Biochemist: The target is a bacterial chemoreceptor zinc-binding domain-containing protein.

Its sequence is: MIMDLTSAVGKHAEWKTKFRSAITKKEEMDAATIAKDNCCELGKWLHGEAKAQFGALTSYKECIQKHAAFHTEAAKVAAAINAKKFTEAEAMLGNGTGYTKVSGEVGVAIMHLKKEAGL

The starting minibinder is: GENFSPRERRARIPEIEEIIRMTRAKLREFDRKRRQGESQIERWKLVDLLEMMEGMLKTLKAGL

In silico complex, binder last:
């Protein structure tokens, strides 16, 4: 399976859009599933086909680590939303937060893996 | 760890800058057309993609 770098990065950028929507609509989110690093499209590929083909690459190991860290931060935002702490949840998505830092890092890790793996 | 070499970082920066340029152009076109209905969600997607790409540039440049 060939992963599209722009698509994978774009899908992770869309998590912030999903959180904005949930905050606006005051809707609950499935924080437990969001915390899992193997349920999204990239996560399924990383823990499946990619592990078999690229598991020895340093970029793969970094991408696994940064991707899991991203889902950890995303789950914190979802938990704040579920606790109805909407101002806090919005602040967690802002500049200088753990969410924003790990978002950039996972994006770079995805790009590095794509290039090293020749995809 | 961060195993992206300075050479690799410098090679990736222009690629991300091109995506940023394209995303900004899409956002300007979106705003020019003033789409109805779902425009708020679709506009958010473009803004949030742009923000993530800018964060990726910051991450790459921090290693130079």
């Amino acid at each position: 399976m060939i992963m599209d770098l722009t698509s994978a990065v774009g899908k992770h950028a869309e998590w912030k859009t999903k959180f904005r929507s949930a905050i606006t609509k005051k809707e609950e989110m499935d924080a437990a599933t969001i915390a899992k690093d193997n349920c999204c499209e990239l996560g399924k590929w990383l823990h499946g086909e990619a592990k078999a083909q690229f598991g020895a690459l340093t970029s793969y190991k970094e991408c696994i680590q940064k991707h899991a860290a991203f889902h950890t931060e995303a789950a914190k935002v979802a938990a704040a939303i579920n606790a109805k702490k909407f101002t806090e949840a919005e602040a967690m998505l802002g500049n200088g937060t753990g969410y924003t830092k790990v978002s950039g890092e996972v994006g770079v890790a995805i790009m590095h893996l794509k290039k090293e793996a020749g995809l | 760890g961060e195993n992206f070499s300075p050479r690799e970082r410098r090679a990736r920066i222009p690629e991300i800058e091109e995506i940023i340029r394209m995303t900004r152009a899409k956002l300007r076109e979106f705003d020019r057309k003033r789409r109805q209905g779902e425009s708020q969600i679709e506009r958010w997607k473009l803004v949030d993609l742009l923000e993530m790409m800018e964060g990726m540039l910051k991450t790459l440049k921090a290693g130079l």

Structural biologist: None of these binders has been made or assayed, so every structure and outcome here is a prediction.

Biochemist: The first step is W44Y, in the binder's second helix. What happens?

Structural biologist: Trp44 rests against the target's Thr17, Arg20 and Ser21. With tyrosine the design ranks about the same, so the start remains our baseline, the best design so far. Tyr44 keeps only Arg20, and the binder's Lys45 and Asp48 lose some packing. A smaller aromatic ring apparently suffices.

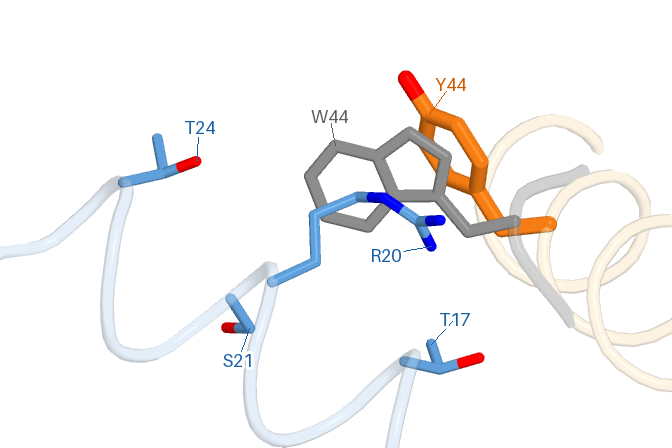
W44Y, with the old side chain gray, the new one orange, and target Thr17, Arg20 and Ser21 blue. Dashes in these pictures mark polar contacts in a single prediction; a bond that most other predictions lack is treated as absent in the text.

Biochemist: And W44R, putting a charge against that same patch?

Structural biologist: It ranks lower, and tryptophan stays. Arg44 touches target Thr17 but sits near target Arg20, where the positive charges probably repel. The binder's first helix also loses its packing against target Met111.

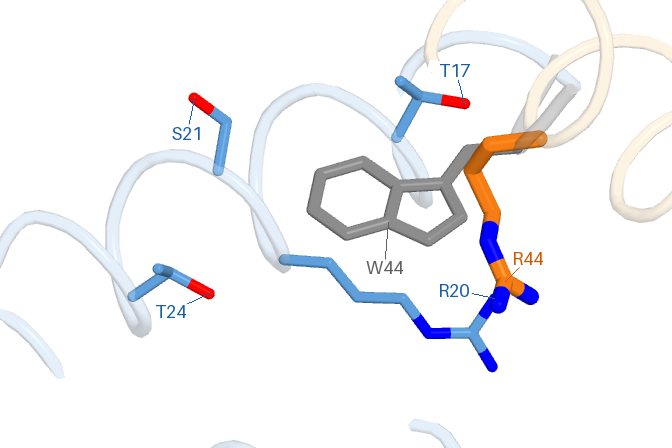
W44R beside target Thr17, Arg20 and Ser21.

Biochemist: What about M56I, further along the second helix?

Structural biologist: Met56 lies across the target's Val9, Gly104, Gly107 and Val108. The replacement brings a large predicted loss and is dropped. Ile56 trades Val9 for target Met111. A shorter, branched side chain may fit this particular baseline poorly, though that exchange alone hardly explains the size of the loss.

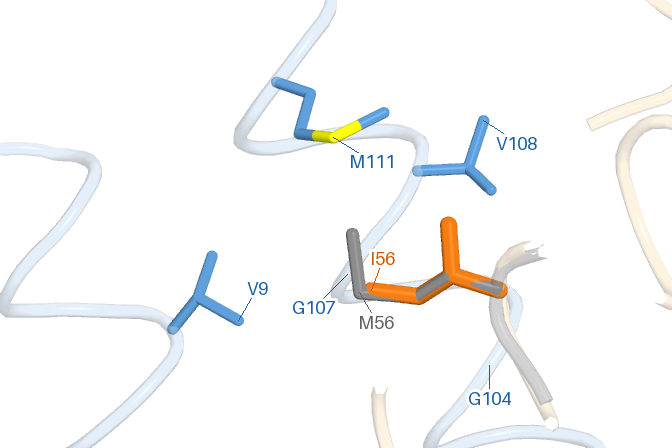
M56I among target Val9, Gly104, Gly107, Val108 and Met111.

Biochemist: How does F4L fare, in the binder's N-terminal loop?

Structural biologist: Phe4 contacts the target's Val108 and His112. Leucine outperforms it in silico, so F4L enters the baseline. Leu4 keeps only His112, while binder Asn3 gains a hydrogen bond to target Glu62, and binder Glu2 comes near that same negative charge. The smaller side chain may let the loop settle differently, but these mixed changes offer no clear explanation.

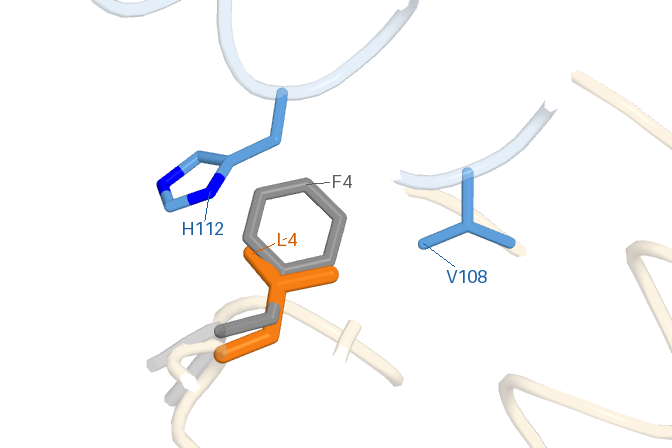
F4L with target Val108 and His112.

Biochemist: Back in the second helix, what does D48L do?

Structural biologist: Asp48 packs against target Lys16 and Arg20, hydrogen-bonds to the side chain and backbone of Thr17, and forms a salt bridge with Arg20. The leucine variant ranks far lower and is set aside. It has no reliable placement on the target, plausibly because a hydrocarbon side chain can make none of those polar bonds.

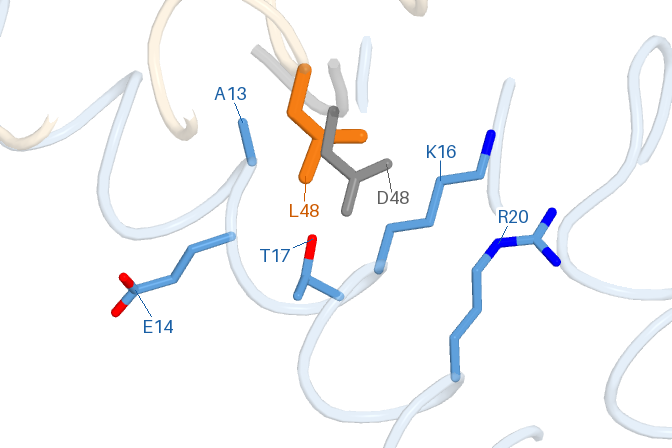
D48L near target Lys16, Thr17 and Arg20.

Biochemist: What if the binder takes W44E?

Structural biologist: In the current baseline, Trp44 leans on target Thr17 and Arg20. Glutamate underperforms in silico, so tryptophan remains. Glu44 only grazes Thr17, with no salt bridge to Arg20, and the binder's Lys45 and Leu49 lose their packing. With either charge falling short, this position seems to prefer an aromatic face.

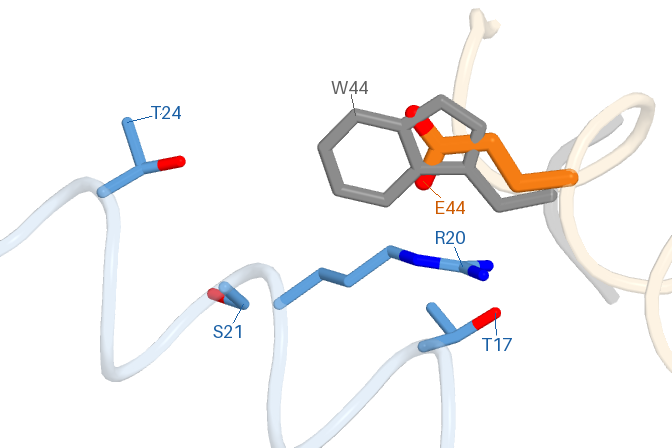
W44E alongside target Thr17, Arg20 and Ser21.

Biochemist: How about I19V, in the first helix?

Structural biologist: Ile19 just brushes the target's Leu5 and Thr6. The ranking is essentially unchanged, and the baseline stands. Val19 has no lasting contact with the target, which suggests that this marginal touch contributes little.

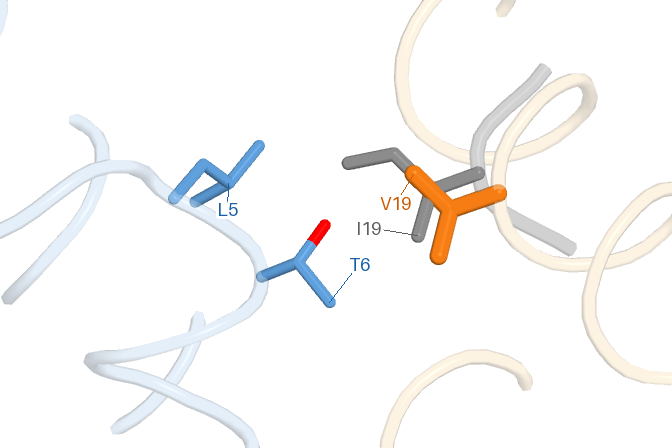
I19V opposite target Leu5 and Thr6.

Biochemist: What comes of D48P?

Structural biologist: This removes the aspartate that touches target Lys16 and bonds to Thr17 and Arg20. The predicted loss is large, and Asp48 stays. Pro48 reaches only target Ala13, while the binder's Trp44, Lys45 and Leu49 all lose contacts. Proline's side chain cannot supply the polar bonds, and it may also distort the helix.

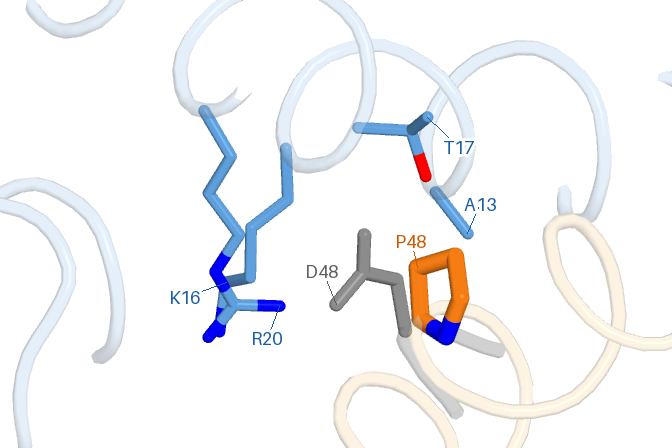
D48P with target Ala13, Lys16, Thr17 and Arg20.

Biochemist: And N3H, in the loop?

Structural biologist: Asn3 touches target Thr58 and hydrogen-bonds to Glu62. Histidine comes out about level and is not carried forward. His3 lies against both residues, so the added packing may make up for the missing hydrogen bond.

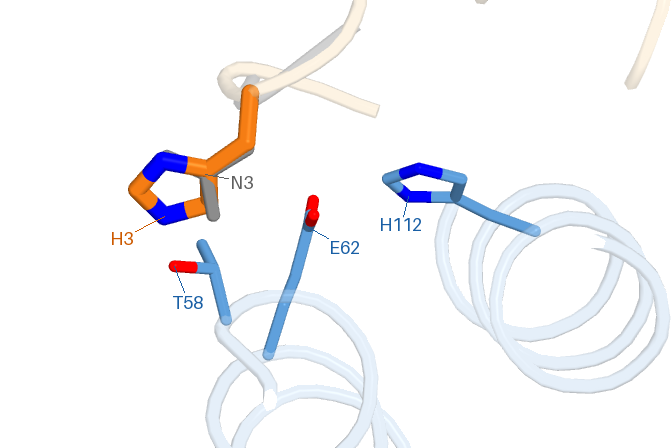
N3H near target Thr58 and Glu62.

Biochemist: Where does D48Y land?

Structural biologist: Again the binder gives up Asp48's links to target Lys16, Thr17 and Arg20. The design ranks far lower, leaving the baseline as it is. No dependable arrangement of the complex emerges. The ring lacks a negative charge to pair with Arg20 and is probably too bulky for the space.

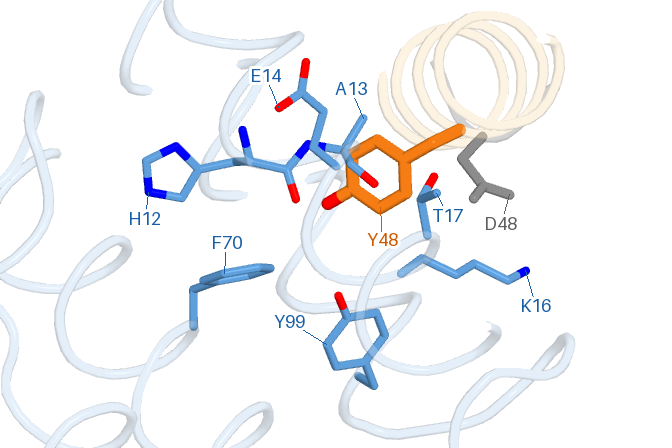
D48Y superimposed on the earlier design's pose, with target Ala13, Lys16 and Thr17.

Biochemist: What does T59K do, toward the end of the second helix?

Structural biologist: Thr59 sits against target Glu105 and Val108. Lysine underperforms by a wide margin in silico and is discarded. The binder's position becomes uncertain, so there are no new contacts to interpret. Despite the nearby glutamate, a long charged side chain may not fit where compact threonine does.

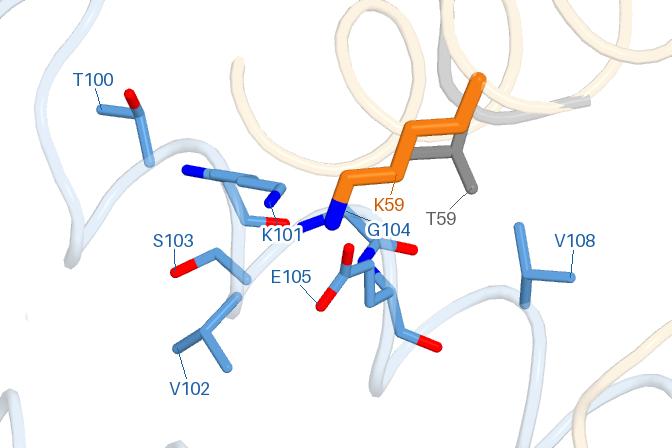
T59K overlaid on the earlier design's pose, with target Gly104, Glu105 and Val108.

Biochemist: How does the loop respond to E2N?

Structural biologist: Glu2 forms a salt bridge with target Lys66 and a backbone hydrogen bond to target Glu62, whose like charge lies close by. This step is a predicted gain, and E2N joins F4L in the baseline. Asn2 hydrogen-bonds to Glu62 and the backbone of target Glu105, and rests against Glu105 and Val108. The backbone of binder Gly1 now bonds to Lys66 and Glu105, and binder Leu4 reaches Val108, although binder Asn3 loses its earlier contacts. A neutral amide likely relieves the repulsion while still bonding to this acidic patch.

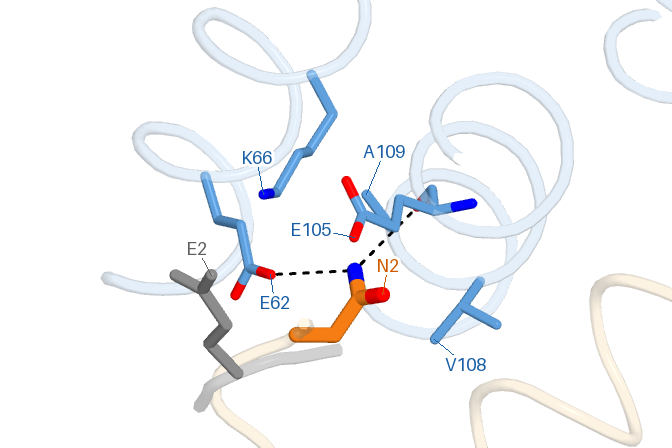
E2N among target Glu62, Lys66, Glu105 and Val108.

Biochemist: And M52W, in the middle of the second helix?

Structural biologist: Met52 nestles against target Val9, His12 and Ala13. Tryptophan roughly ties with it, so methionine stays. Trp52 keeps those partners and adds target Phe70, Ser103 and Val106. There seems to be room for a larger hydrophobic group, but the extra contacts bring no clear predicted benefit.

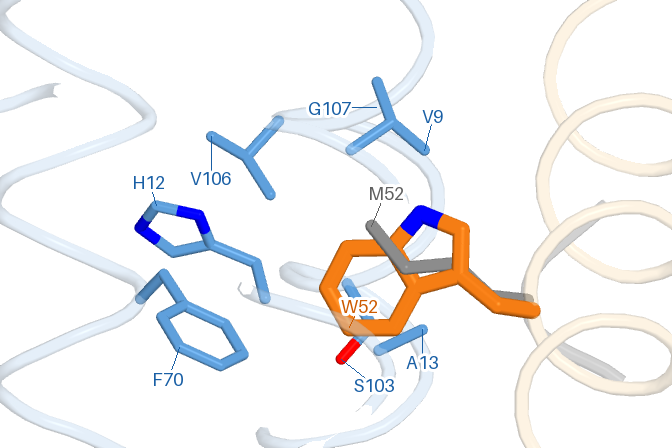
M52W with target Val9, His12, Ala13, Phe70, Ser103 and Val106.

Biochemist: What about D48E, which keeps the charge?

Structural biologist: Asp48 still touches target Lys16, hydrogen-bonds to Thr17 and pairs with Arg20. Glutamate ranks lower and is not kept. Glu48 contacts target Ala13 and Lys16 and bonds to the Thr17 side chain, but the bond to the Thr17 backbone and the salt bridge are gone. The extra methylene probably moves the carboxylate out of position.

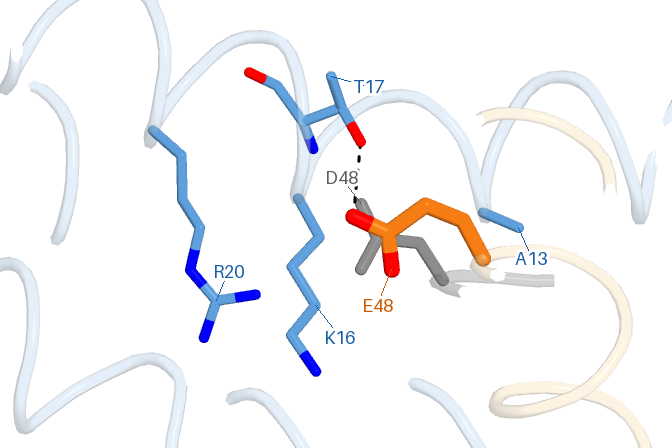
D48E beside target Ala13, Lys16, Thr17 and Arg20.

Biochemist: How does M52G compare?

Structural biologist: It removes the side chain covering target Val9, His12 and Ala13. A large predicted loss follows, and the baseline holds. The variant cannot be placed with confidence. Glycine presumably leaves a gap in the interface, and its flexibility may also weaken the helix.

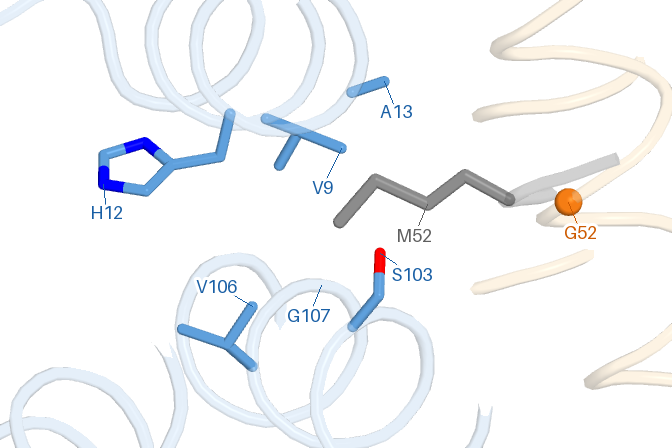
M52G opposite target Val9, His12 and Ala13.

Biochemist: What does M56I do on the present baseline?

Structural biologist: Met56 spans target Val9, Gly104, Gly107 and Val108, as before. This time the ranking hardly moves, and methionine is retained. Ile56 touches Gly107 and Val108, while binder Thr59 picks up Gly104. The cost of this replacement seems to depend on the rest of the binder, which now carries F4L/E2N, though the contacts do not establish why.

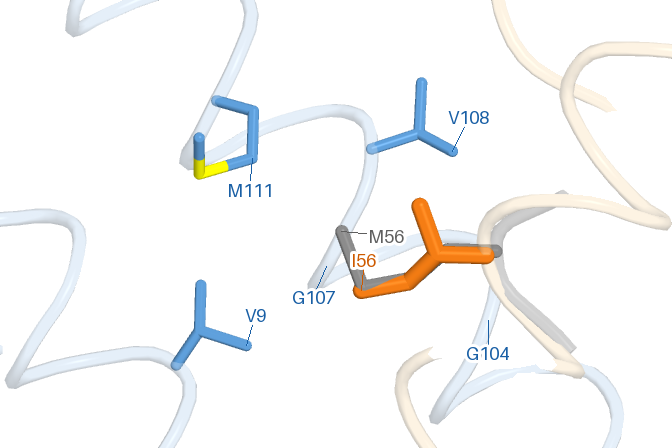
M56I near target Val9, Gly104, Gly107 and Val108.

Biochemist: And R12L, in the first helix?

Structural biologist: Arg12 lies against target Lys115, bringing positive charges together. Leucine ranks higher and is carried forward. Leu12 contacts target Met111, His112 and Lys115. It likely helps by removing the repulsion and offering a nonpolar surface to Met111 and the hydrocarbon part of Lys115.

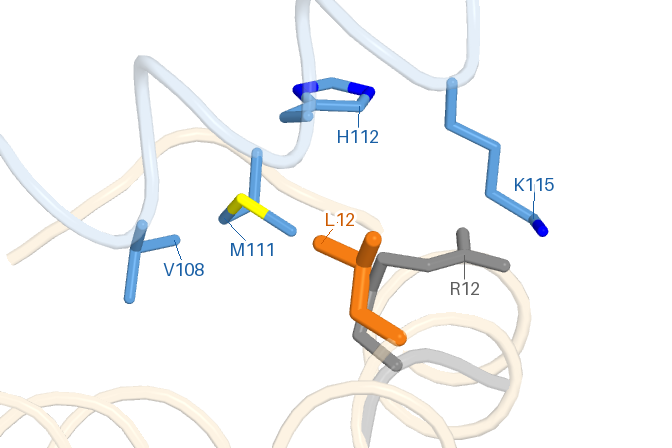
R12L with target Met111, His112 and Lys115.

Biochemist: Which design is best overall?

Structural biologist: The one carrying E2N/F4L/R12L. It ranks far higher than the start, and its interface is predicted with confidence.

Its sequence is: GNNLSPRERRALIPEIEEIIRMTRAKLREFDRKRRQGESQIERWKLVDLLEMMEGMLKTLKAGL

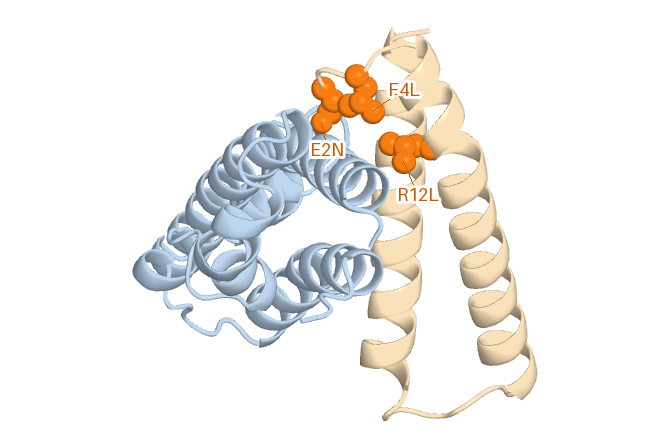
The whole final complex, with the target pale blue, the binder pale orange, and side chains that differ from the start as orange spheres.

Biochemist: So what does this target want from a binder?

Structural biologist: The predictions favor a second helix anchored by Asp48, whose length and charge suit target Thr17 and Arg20. Even glutamate falls short there. Nearby, they favor an aromatic ring at binder position 44 and a substantial hydrophobic side chain, methionine or tryptophan, at 52. Methionine is the safer choice at 56, over target Gly104 and Gly107, with compact threonine at 59.

Outside that helix, they favor neutral residues where like charges would otherwise meet: asparagine at binder position 2, by target Glu62, and leucine at 12, by target Lys115. Leucine is also preferred to phenylalanine at 4, while positions 3 and 19 tolerate the replacements tried. The changes to avoid are a charge at 44, loss of aspartate at 48, glycine at 52 and lysine at 59.